# Substitutions in an antibody Fv designed against YtrA

The target was the HTH-type transcriptional repressor YtrA from Vibrionaceae.

Target sequence: MKIVIDPQDPSPKFKQLMTQIQRKIVAGTLIPGEKLTSVRKLAVELNINPMTISRCYQSMEEDGWLERKRGVGMIVARQGLQGRMENRFEFIEPRLKALIDDAREVGYSKSEVMALVMQYWED

Starting Fv, numbered sequentially along each chain: VH: QVQLVQSGAEVKKPGASVKVSCKASGYTFALLIINWMRQAPGQGLEWMGWIIVFDGEMKYADKFQGRVTFTLDTSISTAYMELSRLRSDDTAVYYCARNTLKTANLGYWGQGTLVTVSS VL: DVVMTQSPLSLPVTLGQPASISCRSSQSLLGGKRNNYLHWYLQKPGQSPQLLIYKASNRASGVPDRFSGSGSGTDFTLKISRVEAEDVGVYYCMQNFDISVTFGQGTKLEIK

A model of the two together, with the target as the first chain:
């Protein structure tokens, strides 16, 4: 599992880790039942506090992205087709709503936002 | 107000094809997953397949593979189900129903389209 | 495909009495966040099916509180605490955990 923590990113390390794991799950590079790197091993690889990783894994378990399997550790939660679609939507929806709220607050019209989406989708 | 309106009843001869339409309104069509079901007289509900509107990905039930085709006309927010090589046991009420990218349940159903196959 | 088995297939009930319908799946419908991808529908005579319960236990909007769903994994139950005349029809369980959707055979509820 390849994770890159960017010290220049203003997001907390916990959030950077969570977002990258979620992205791998929704993209399908981490599949249901696949074992995640252990907290201890990942802490060494990333040179970050094991508690940060443990809290991230626990939060993702509580939100249904991960499951704890006896004798194995943390695995990608078992998902059917509908569950994967719901997880993909839950990943993108709050980010989309925040973008729309910010754009409206600073005076962008719907048409302007749509044009920017079209432009940047291809980048 | 979410609504699914289907085309009217049809009478067909064995060997023909039928194309049932399902016009969606009250929600962004591109965000829908359209499911097709049928119900023969006195029988239970039978799933025929689904189509994801935004990319056209689809799954046909094995029983109908090779005879059923789903298509879309996004300019009029309409989904189509075409069933070919009709037999008398294809006589049924055909339904569309939808779920979304957000919700898994089939909360909204069309009114049904009776297709009668008789010689 | 996931096989859905309903019991009973015919359910005569006296008005005001409770009713219970069982649905069993050939594989677990339990996904993440403890969601069971099992839903209940009522088809009243001459009507399209309508959603009653989604994800095993959540009542759909406008559904009376005398309807409840329970169960997890492979075994699910729909209960009606006090049957009313308007409850007549055919009840279906449906799974969409799998890529292919399947329905139970239906349970016809009738007033004795």
């Amino acid at each position: 599992m390849k994770i890159v923590i960017d010290p220049q990113d203003p997001s907390p390390k916990f959030k950077q880790l969570m977002t990258q794991i979620q992205r791998k799950i929704v993209a399908g590079t981490l599949i249901p039942g696949e074992k995640l790197t252990s907290v201890r091993k990942l802490a060494v690889e990333l040179n970050i506090n094991p508690m940060t990783i443990s809290r991230c894994y626990q939060s993702m378990e509580e939100d249904g992205w991960l499951e704890r399997k006896r004798g194995v550790g943390m695995i990608v939660a078992r998902q059917g087709l509908q569950g994967r679609m719901e997880n993909r939507f839950e990943f993108i929806e709050p980010r989309l709503k925040a973008l729309i709220d910010d754009a409206r607050e600073v005076g962008y019209s719907k048409s302007e936002v749509m044009a920017l989406v079209m432009q940047y989708w291809e980048d | 107000q979410v609504q699914l309106v289907q085309s009217g009843a049809e009478v067909k001869k064995p060997g023909a094809s039928v194309k049932v339409s399902c016009k969606a309104s009250g929600y962004t069509f591109a965000l829908l997953i359209i499911n097709w079901m049928r119900q023969a007289p006195g029988q239970g509900l039978e799933w025929m397949g689904w189509i994801i509107v935004f990319d056209g990905e689809m799954k046909y039930a094995d029983k109908f593979q090779g005879r059923v085709t789903f298509t879309l006309d996004t300019s009029i927010s309409t989904a189509y189900m075409e069933l070919s090589r009709l037999r008398s046991d294809d006589t049924a009420v055909y339904y569309c129903a939808r779920n979304t990218l957000k919700t898994a349940n089939l909360g909204y159903w069309g009114q049904g389209t009776l297709v009668t196959v008789s010689s | 495909d996931v096989v859905m088995t309903q019991s009973p297939l015919s359910l005569p009930v006296t008005l005001g009495q409770p009713a219970s319908i069982s649905c069993r799946s050939s594989q677990s419908l339990l996904g993440g966040k403890r969601n069971n991808y099992l839903h209940w529908y009522l088809q009243k005579p001459g009507q399209s099916p309508q959603l009653l319960i989604y994800k095993a236990s959540n009542r759909a909007s406008g559904v009376p509180d005398r309807f409840s769903g329970s169960g997890s994994g492979t075994d699910f139950t729909l209960k009606i605490s006090r049957v009313e005349a308007e409850d007549v029809g055919v009840y279906y369980c449906m799974q969409n955990f799998d890529i292919s959707v399947t329905f139970g055979q239906g349970t016809k509820l009738e007033i004795k």

All structures and binding outcomes here were predicted by computation, and none was measured.

## Design 1

With H:Phe54→Leu in the heavy chain and L:Gly32→Ser in the light chain, the predicted interaction was essentially undisturbed. H:Phe54 had only grazed Arg88 (target residues carry no prefix), so little was lost when leucine found no lasting partner. L:Ser32 added hydrogen bonds to Gln79 and Asn87, but these brought no clear benefit, perhaps because they merely replaced bonds to water. The starting Fv remained the parent sequence, the best so far and the basis for the next design.

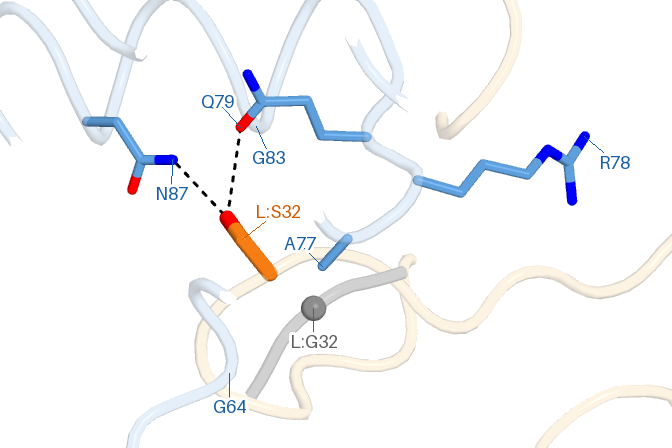
L:Gly32→Ser near Arg78, Gln79 and Asn87, with the old residue gray, the new one orange and target residues blue. Here and below, any dashes link polar atoms that lie close in one sampled model; the text goes by what most predictions agree on, which may be fewer bonds.

## Design 2

H:Leu101→Ile with L:Tyr37→Thr probably impaired binding, according to the prediction. L:Tyr37 had rested against Gln82, Gly83 and Glu86 and hydrogen-bonded to Glu86, whereas H:Leu101 had only skimmed the target. Threonine seemed too short to replace the tyrosine, although the new complex could not be placed reliably enough to check. The parent sequence was kept.

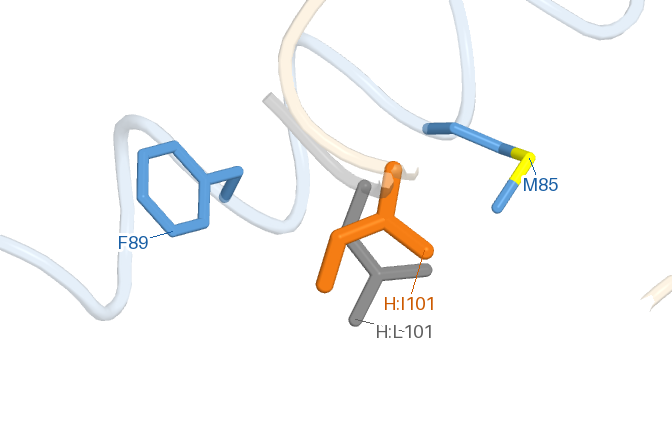
H:Leu101→Ile beside Met85 and Phe89.

## Design 3

The predicted binding call for L:Lys33→Arg with L:Ile99→Val was a gain. Arginine gave up the lysine's salt bridge to Glu90, but lay against Trp65 and Glu90 and hydrogen-bonded to Asn87. The backbones of L:Arg33 and L:Arg34 both paired with that of Asp63. L:Val99 covered Leu81 as isoleucine had. The contacts suggested a better-seated CDR-L1 loop, though neither substitution was tested alone. Both entered the parent sequence.

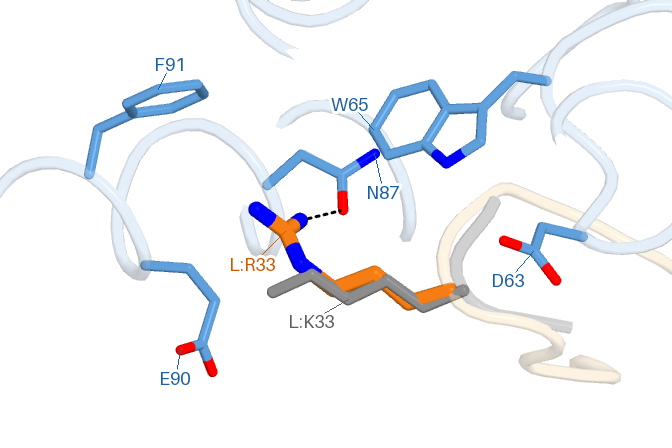
L:Lys33→Arg among Asp63, Trp65, Asn87 and Glu90, with the old binder superposed on the new pose.

## Design 4

H:Ile52→Val, L:Leu30→Tyr and L:Phe97→Met together sent predicted affinity down. L:Phe97 had spread across Arg78, Gln79 and Gly80; methionine packed against Arg78 alone, and its backbone hydrogen bond shifted from Leu81 to Gly80. L:Tyr30 lost the leucine's contact with Gly64, while H:Val52 stayed marginal. Thinner packing against these target loops plausibly outweighed a new salt bridge between H:Glu57 and Arg84. None was retained.

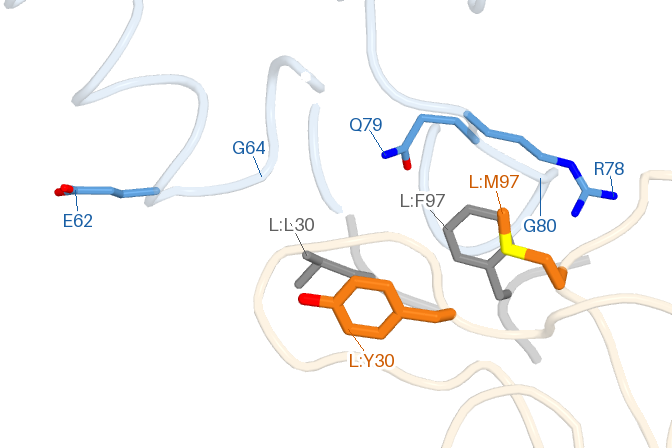
L:Phe97→Met and L:Leu30→Tyr with Gly64, Arg78, Gln79 and Gly80.

## Design 5

Next came H:Leu101→Phe, L:Leu30→Ser and L:Gly31→Ile, and the prediction was reduced binding. H:Phe101 gained packing against Met85 and Phe89, and L:Ile31 took over the Gly64 contact from L:Leu30. However, L:Gly32 lost its backbone bond to Gln79, and L:Arg33 lost both its backbone pairing with Asp63 and its Trp65 packing. A branched residue in place of glycine may have distorted the loop. The parent sequence stood.

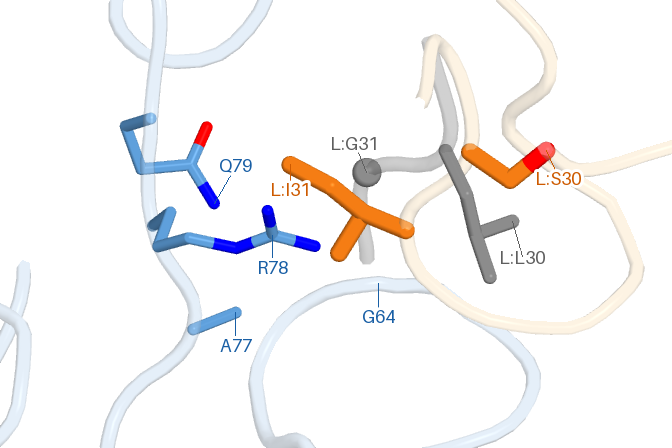
L:Gly31→Ile and L:Leu30→Ser near Gly64, Arg78 and Gln79, with the old binder overlaid on the new pose.

## Design 6

H:Ile33→Ser, H:Ala104→Val and L:Arg34→Lys were predicted to be detrimental to binding relative to the parent sequence. Serine abandoned the hydrophobic contact with Met85. L:Arg34 had held Asp63 through packing, a salt bridge and a backbone bond, whereas lysine merely brushed Glu61 and Glu62. H:Val104 settled against Gln82 and Glu86, but the bond from H:Asn99 to Gln82 disappeared. Any of these losses could have mattered, and the set was dropped.

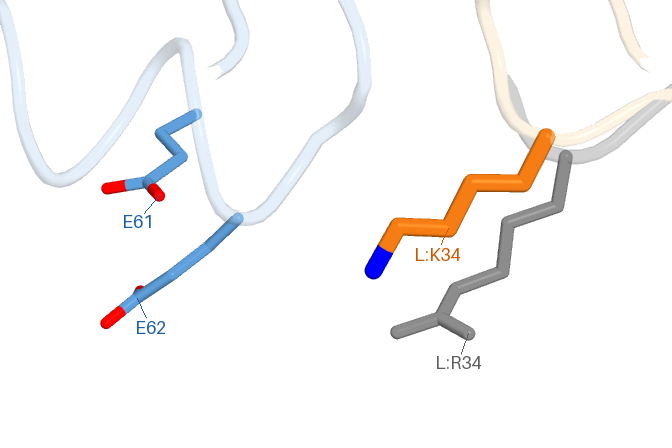
L:Arg34→Lys near Glu61 and Glu62, with the old binder superposed on the new pose.

## Design 7

Owing to L:Gly32→Ala, L:Arg33→Lys and L:Asn35→Lys, the modelled interaction was reinforced. L:Asn35 had scarcely reached Glu86, but lysine formed salt bridges with both Glu86 and Glu90 and a hydrogen bond with Asn87. The restored L:Lys33 also paired with Glu90, and L:Ala32 traded the glycine's Gln79 bond for packing against Trp65. Lysines facing this acidic helix apparently more than repaid the lost salt bridges from L:Arg34 to Asp63 and L:Asp98 to Arg78. All three substitutions were carried forward.

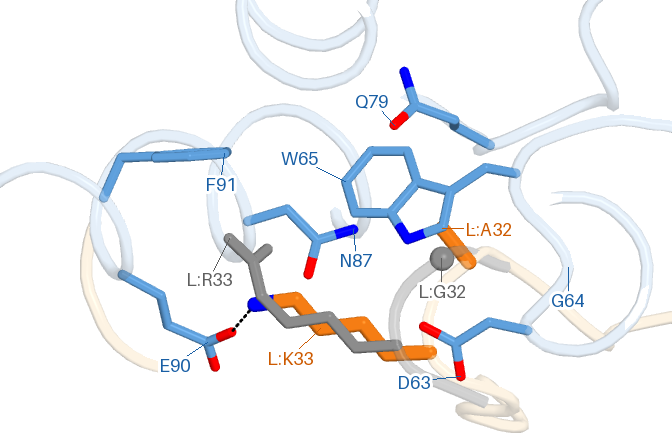
L:Arg33→Lys and L:Gly32→Ala with Asp63, Trp65, Asn87 and Glu90.

## Design 8

L:Ser28→Asp, L:Lys35→Tyr and L:Tyr37→Ser were expected to impair binding severely. Neither L:Tyr35 nor L:Ser37 kept a stable contact, so the lysine's salt bridges and the original tyrosine's bond to Glu86 vanished together. L:Asp28 did form a salt bridge with Arg78, but that seemed poor compensation for releasing the acidic helix. The parent sequence was unchanged.

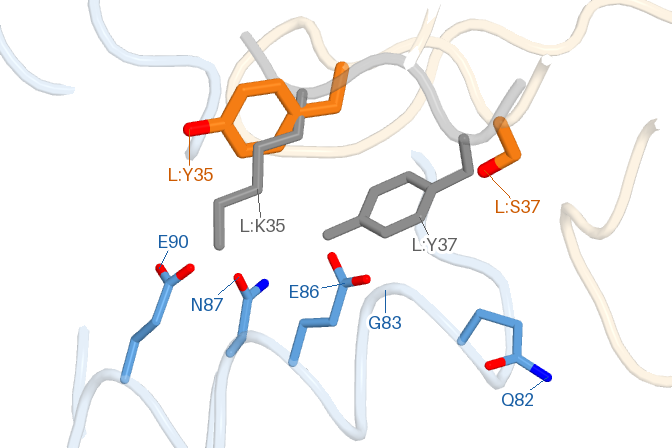
L:Lys35→Tyr and L:Tyr37→Ser opposite Gln82, Gly83, Glu86, Asn87 and Glu90.

## Design 9

The computed binding call for H:Ile52→Met, L:Arg34→Asn and L:Lys55→His was a large loss. H:Met52 kept Met85 and added Leu81, and L:Asn34 preserved the bonds to the Glu62 and Asp63 backbones, though not the Asp63 packing. L:His55 offered Glu86 a hydrogen bond in place of a salt bridge. With so much geometry intact, removing two positive charges near an acidic surface was the likeliest explanation. The design was set aside.

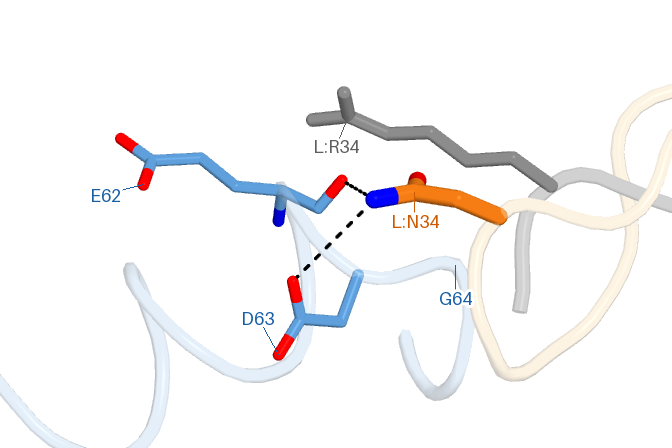
L:Arg34→Asn alongside Glu62, Asp63 and Gly64.

## Design 10

For H:Lys102→Asn with L:Ala32→Val, predicted affinity was flagged as lower. H:Asn102 still touched Phe89 and removed the like-charge approach to Lys97, but forfeited the salt bridge to Glu93. L:Val32 reached Trp65 and Asn87, while L:Lys33 came off Trp65 and L:Arg34 off Asp63. The lost charge, crowding by valine, or both could have been responsible. Neither substitution was kept.

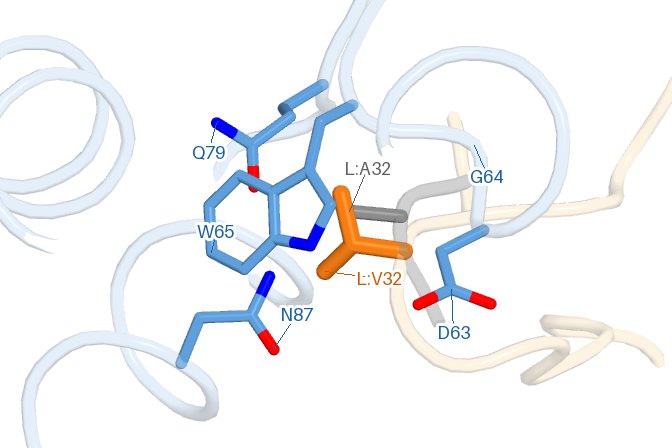
L:Ala32→Val near Asp63, Trp65 and Asn87.

## Design 11

When L:Lys33→Asn and L:Ser100→Pro were examined, the prediction was weaker binding. Asparagine kept the Asp63 backbone pairing and Trp65 packing, and even hydrogen-bonded to Trp65, but could not form the Glu90 salt bridge. Since lysine and arginine had each appeared in improved designs, positive charge seemed useful here. Neither L:Ser100 nor its replacement engaged the target, although proline might have altered CDR-L3 indirectly. The parent sequence stayed.

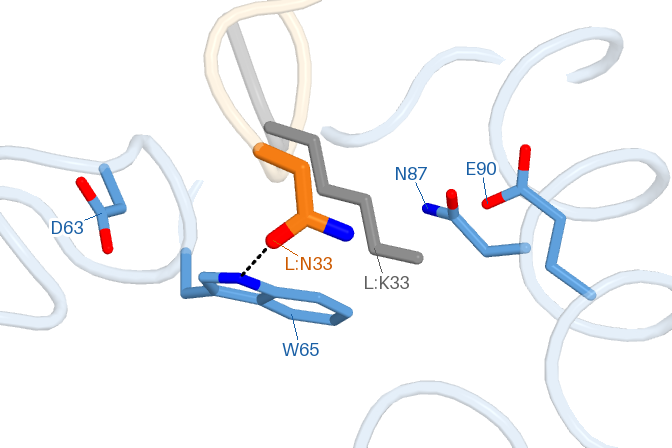
L:Lys33→Asn with Asp63, Trp65, Asn87 and Glu90.

## Design 12

Relative to the parent sequence, L:Lys33→Val with L:Phe97→Ser was predicted to be highly detrimental to binding. No dependable arrangement of the complex emerged, so only the old contacts offered clues. Valine could not supply the charge that had met Glu90, and serine lacked the ring that had covered Arg78 through Gly80. Both substitutions were discarded.

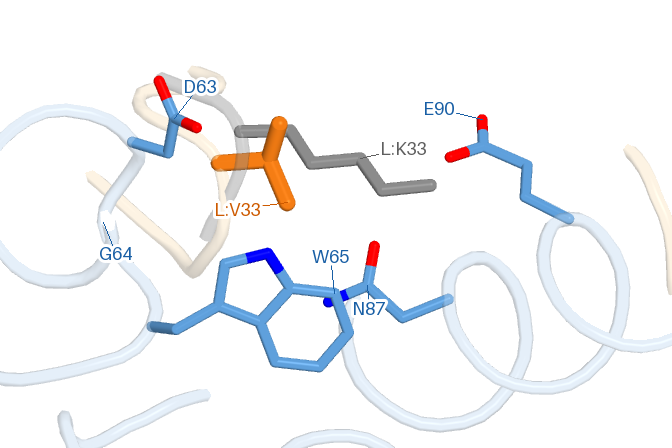
L:Lys33→Val shown with Asp63, Trp65 and Glu90.

## Design 13

With H:Ala104→Ser, H:Leu106→Phe and L:Ala32→Gly, the computed interaction was badly undermined. H:Ser104 gained hydrogen bonds to Glu86 and packing against Gln82, while L:Gly32 surrendered the Trp65 contact and L:Lys35 lost its bond to Asn87. These modest changes did not explain so large a fall. H:Phe106, like the leucine, had no persistent target contact, but its bulk might have disturbed the Fv itself. Nothing was carried forward.

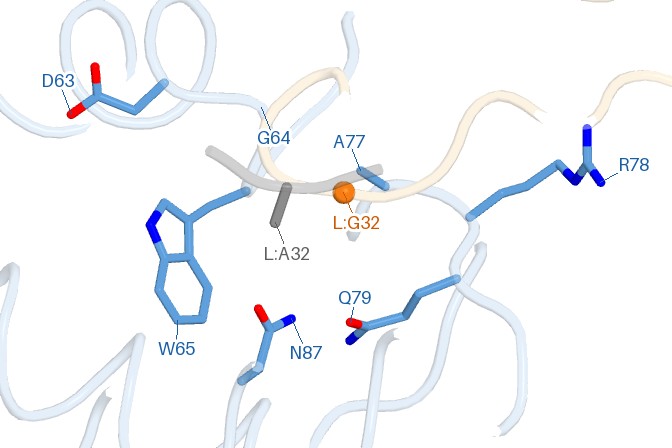
L:Ala32→Gly near Gly64, Trp65, Arg78 and Gln79.

## Design 14

H:Gly56→Glu, H:Asn99→Gln, H:Thr103→Ser and H:Ala104→Ser probably improved binding, as modelled. Where alanine had made only glancing contact, H:Ser104 fitted against Gln82 and Glu86 and bonded to Glu86 through both backbone and hydroxyl. H:Gln99 maintained the Gln82 hydrogen bond, H:Ser103 remained peripheral, and H:Glu56 had no settled partner. Elsewhere, H:Leu101 closed onto Phe89 and the L:Phe97 backbone paired with Gln82.

H:Ser104 had made similar bonds in design 13, so it was no guarantee of improvement, and the credit belonged to the combination. This became the parent sequence.

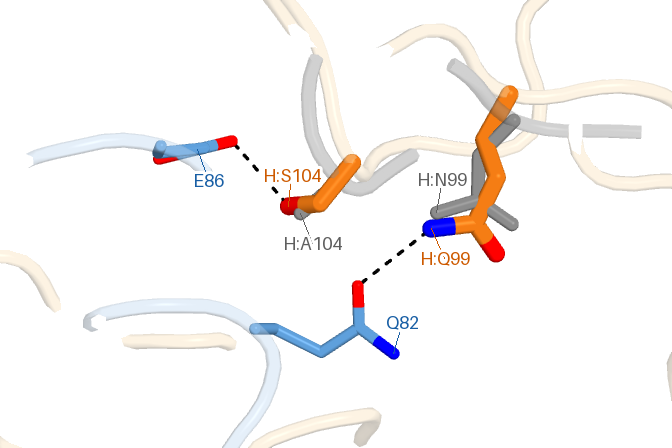
H:Ala104→Ser and H:Asn99→Gln beside Gln82 and Glu86.

## Design 15

The predicted binding call for H:Lys102→Asp, L:Tyr37→Asn and L:Val99→Thr was a heavy loss. The new complex was too uncertain for its contacts to be read. Judging from the parent sequence, aspartate would have faced Glu93 with a like charge, asparagine would have removed the ring lying across Gln82, Gly83 and Glu86, and threonine would have brought a hydroxyl to hydrophobic Leu81. None was adopted.

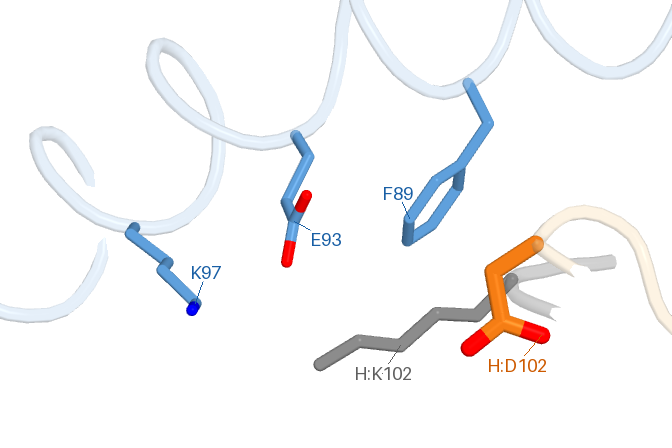
H:Lys102→Asp with Phe89, Glu93 and Lys97.

## The resulting Fv and the target's preferences

Design 14 was the best overall, with a confidently modelled interface and far better predicted binding than the starting Fv. It differed from the start by H:Gly56→Glu, H:Asn99→Gln, H:Thr103→Ser, H:Ala104→Ser, L:Gly32→Ala, L:Asn35→Lys and L:Ile99→Val.

Final sequence: VH: QVQLVQSGAEVKKPGASVKVSCKASGYTFALLIINWMRQAPGQGLEWMGWIIVFDEEMKYADKFQGRVTFTLDTSISTAYMELSRLRSDDTAVYYCARQTLKSSNLGYWGQGTLVTVSS VL: DVVMTQSPLSLPVTLGQPASISCRSSQSLLGAKRKNYLHWYLQKPGQSPQLLIYKASNRASGVPDRFSGSGSGTDFTLKISRVEAEDVGVYYCMQNFDVSVTFGQGTKLEIK

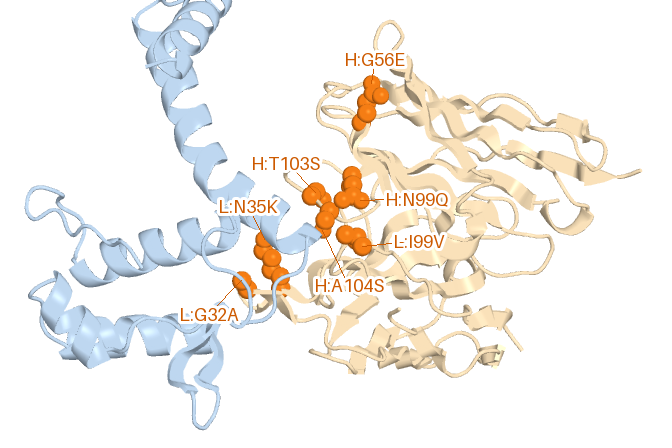
The final complex, with the target pale blue, the binder pale orange and side chains that differ from the start as orange spheres.

Because substitutions always came in groups, preferences at single positions remained inferences. Above all, the predictions favored positive charge along the target's acidic surface: L:Lys35 and L:Lys55 at Glu86, L:Lys35 and a basic residue at L:33 by Glu90, H:Lys102 at Glu93, and L:Arg34 beside Asp63.

They also favored aromatic rings at L:Tyr37 and L:Phe97, a small alanine at L:32 against Trp65, and hydrophobic cover for Leu81 (H:Trp50 and L:Val99), Met85 (H:Ile33) and Phe89 (H:Leu101). An amide at H:99 and a small hydroxyl at H:104 supplied hydrogen bonds to Gln82 and Glu86, respectively.

The predictions disfavored designs that neutralized or reversed those positive charges, removed either aromatic ring, or put bulkier side chains at L:Gly31, L:Ala32 or H:Leu106, even when new contacts appeared elsewhere.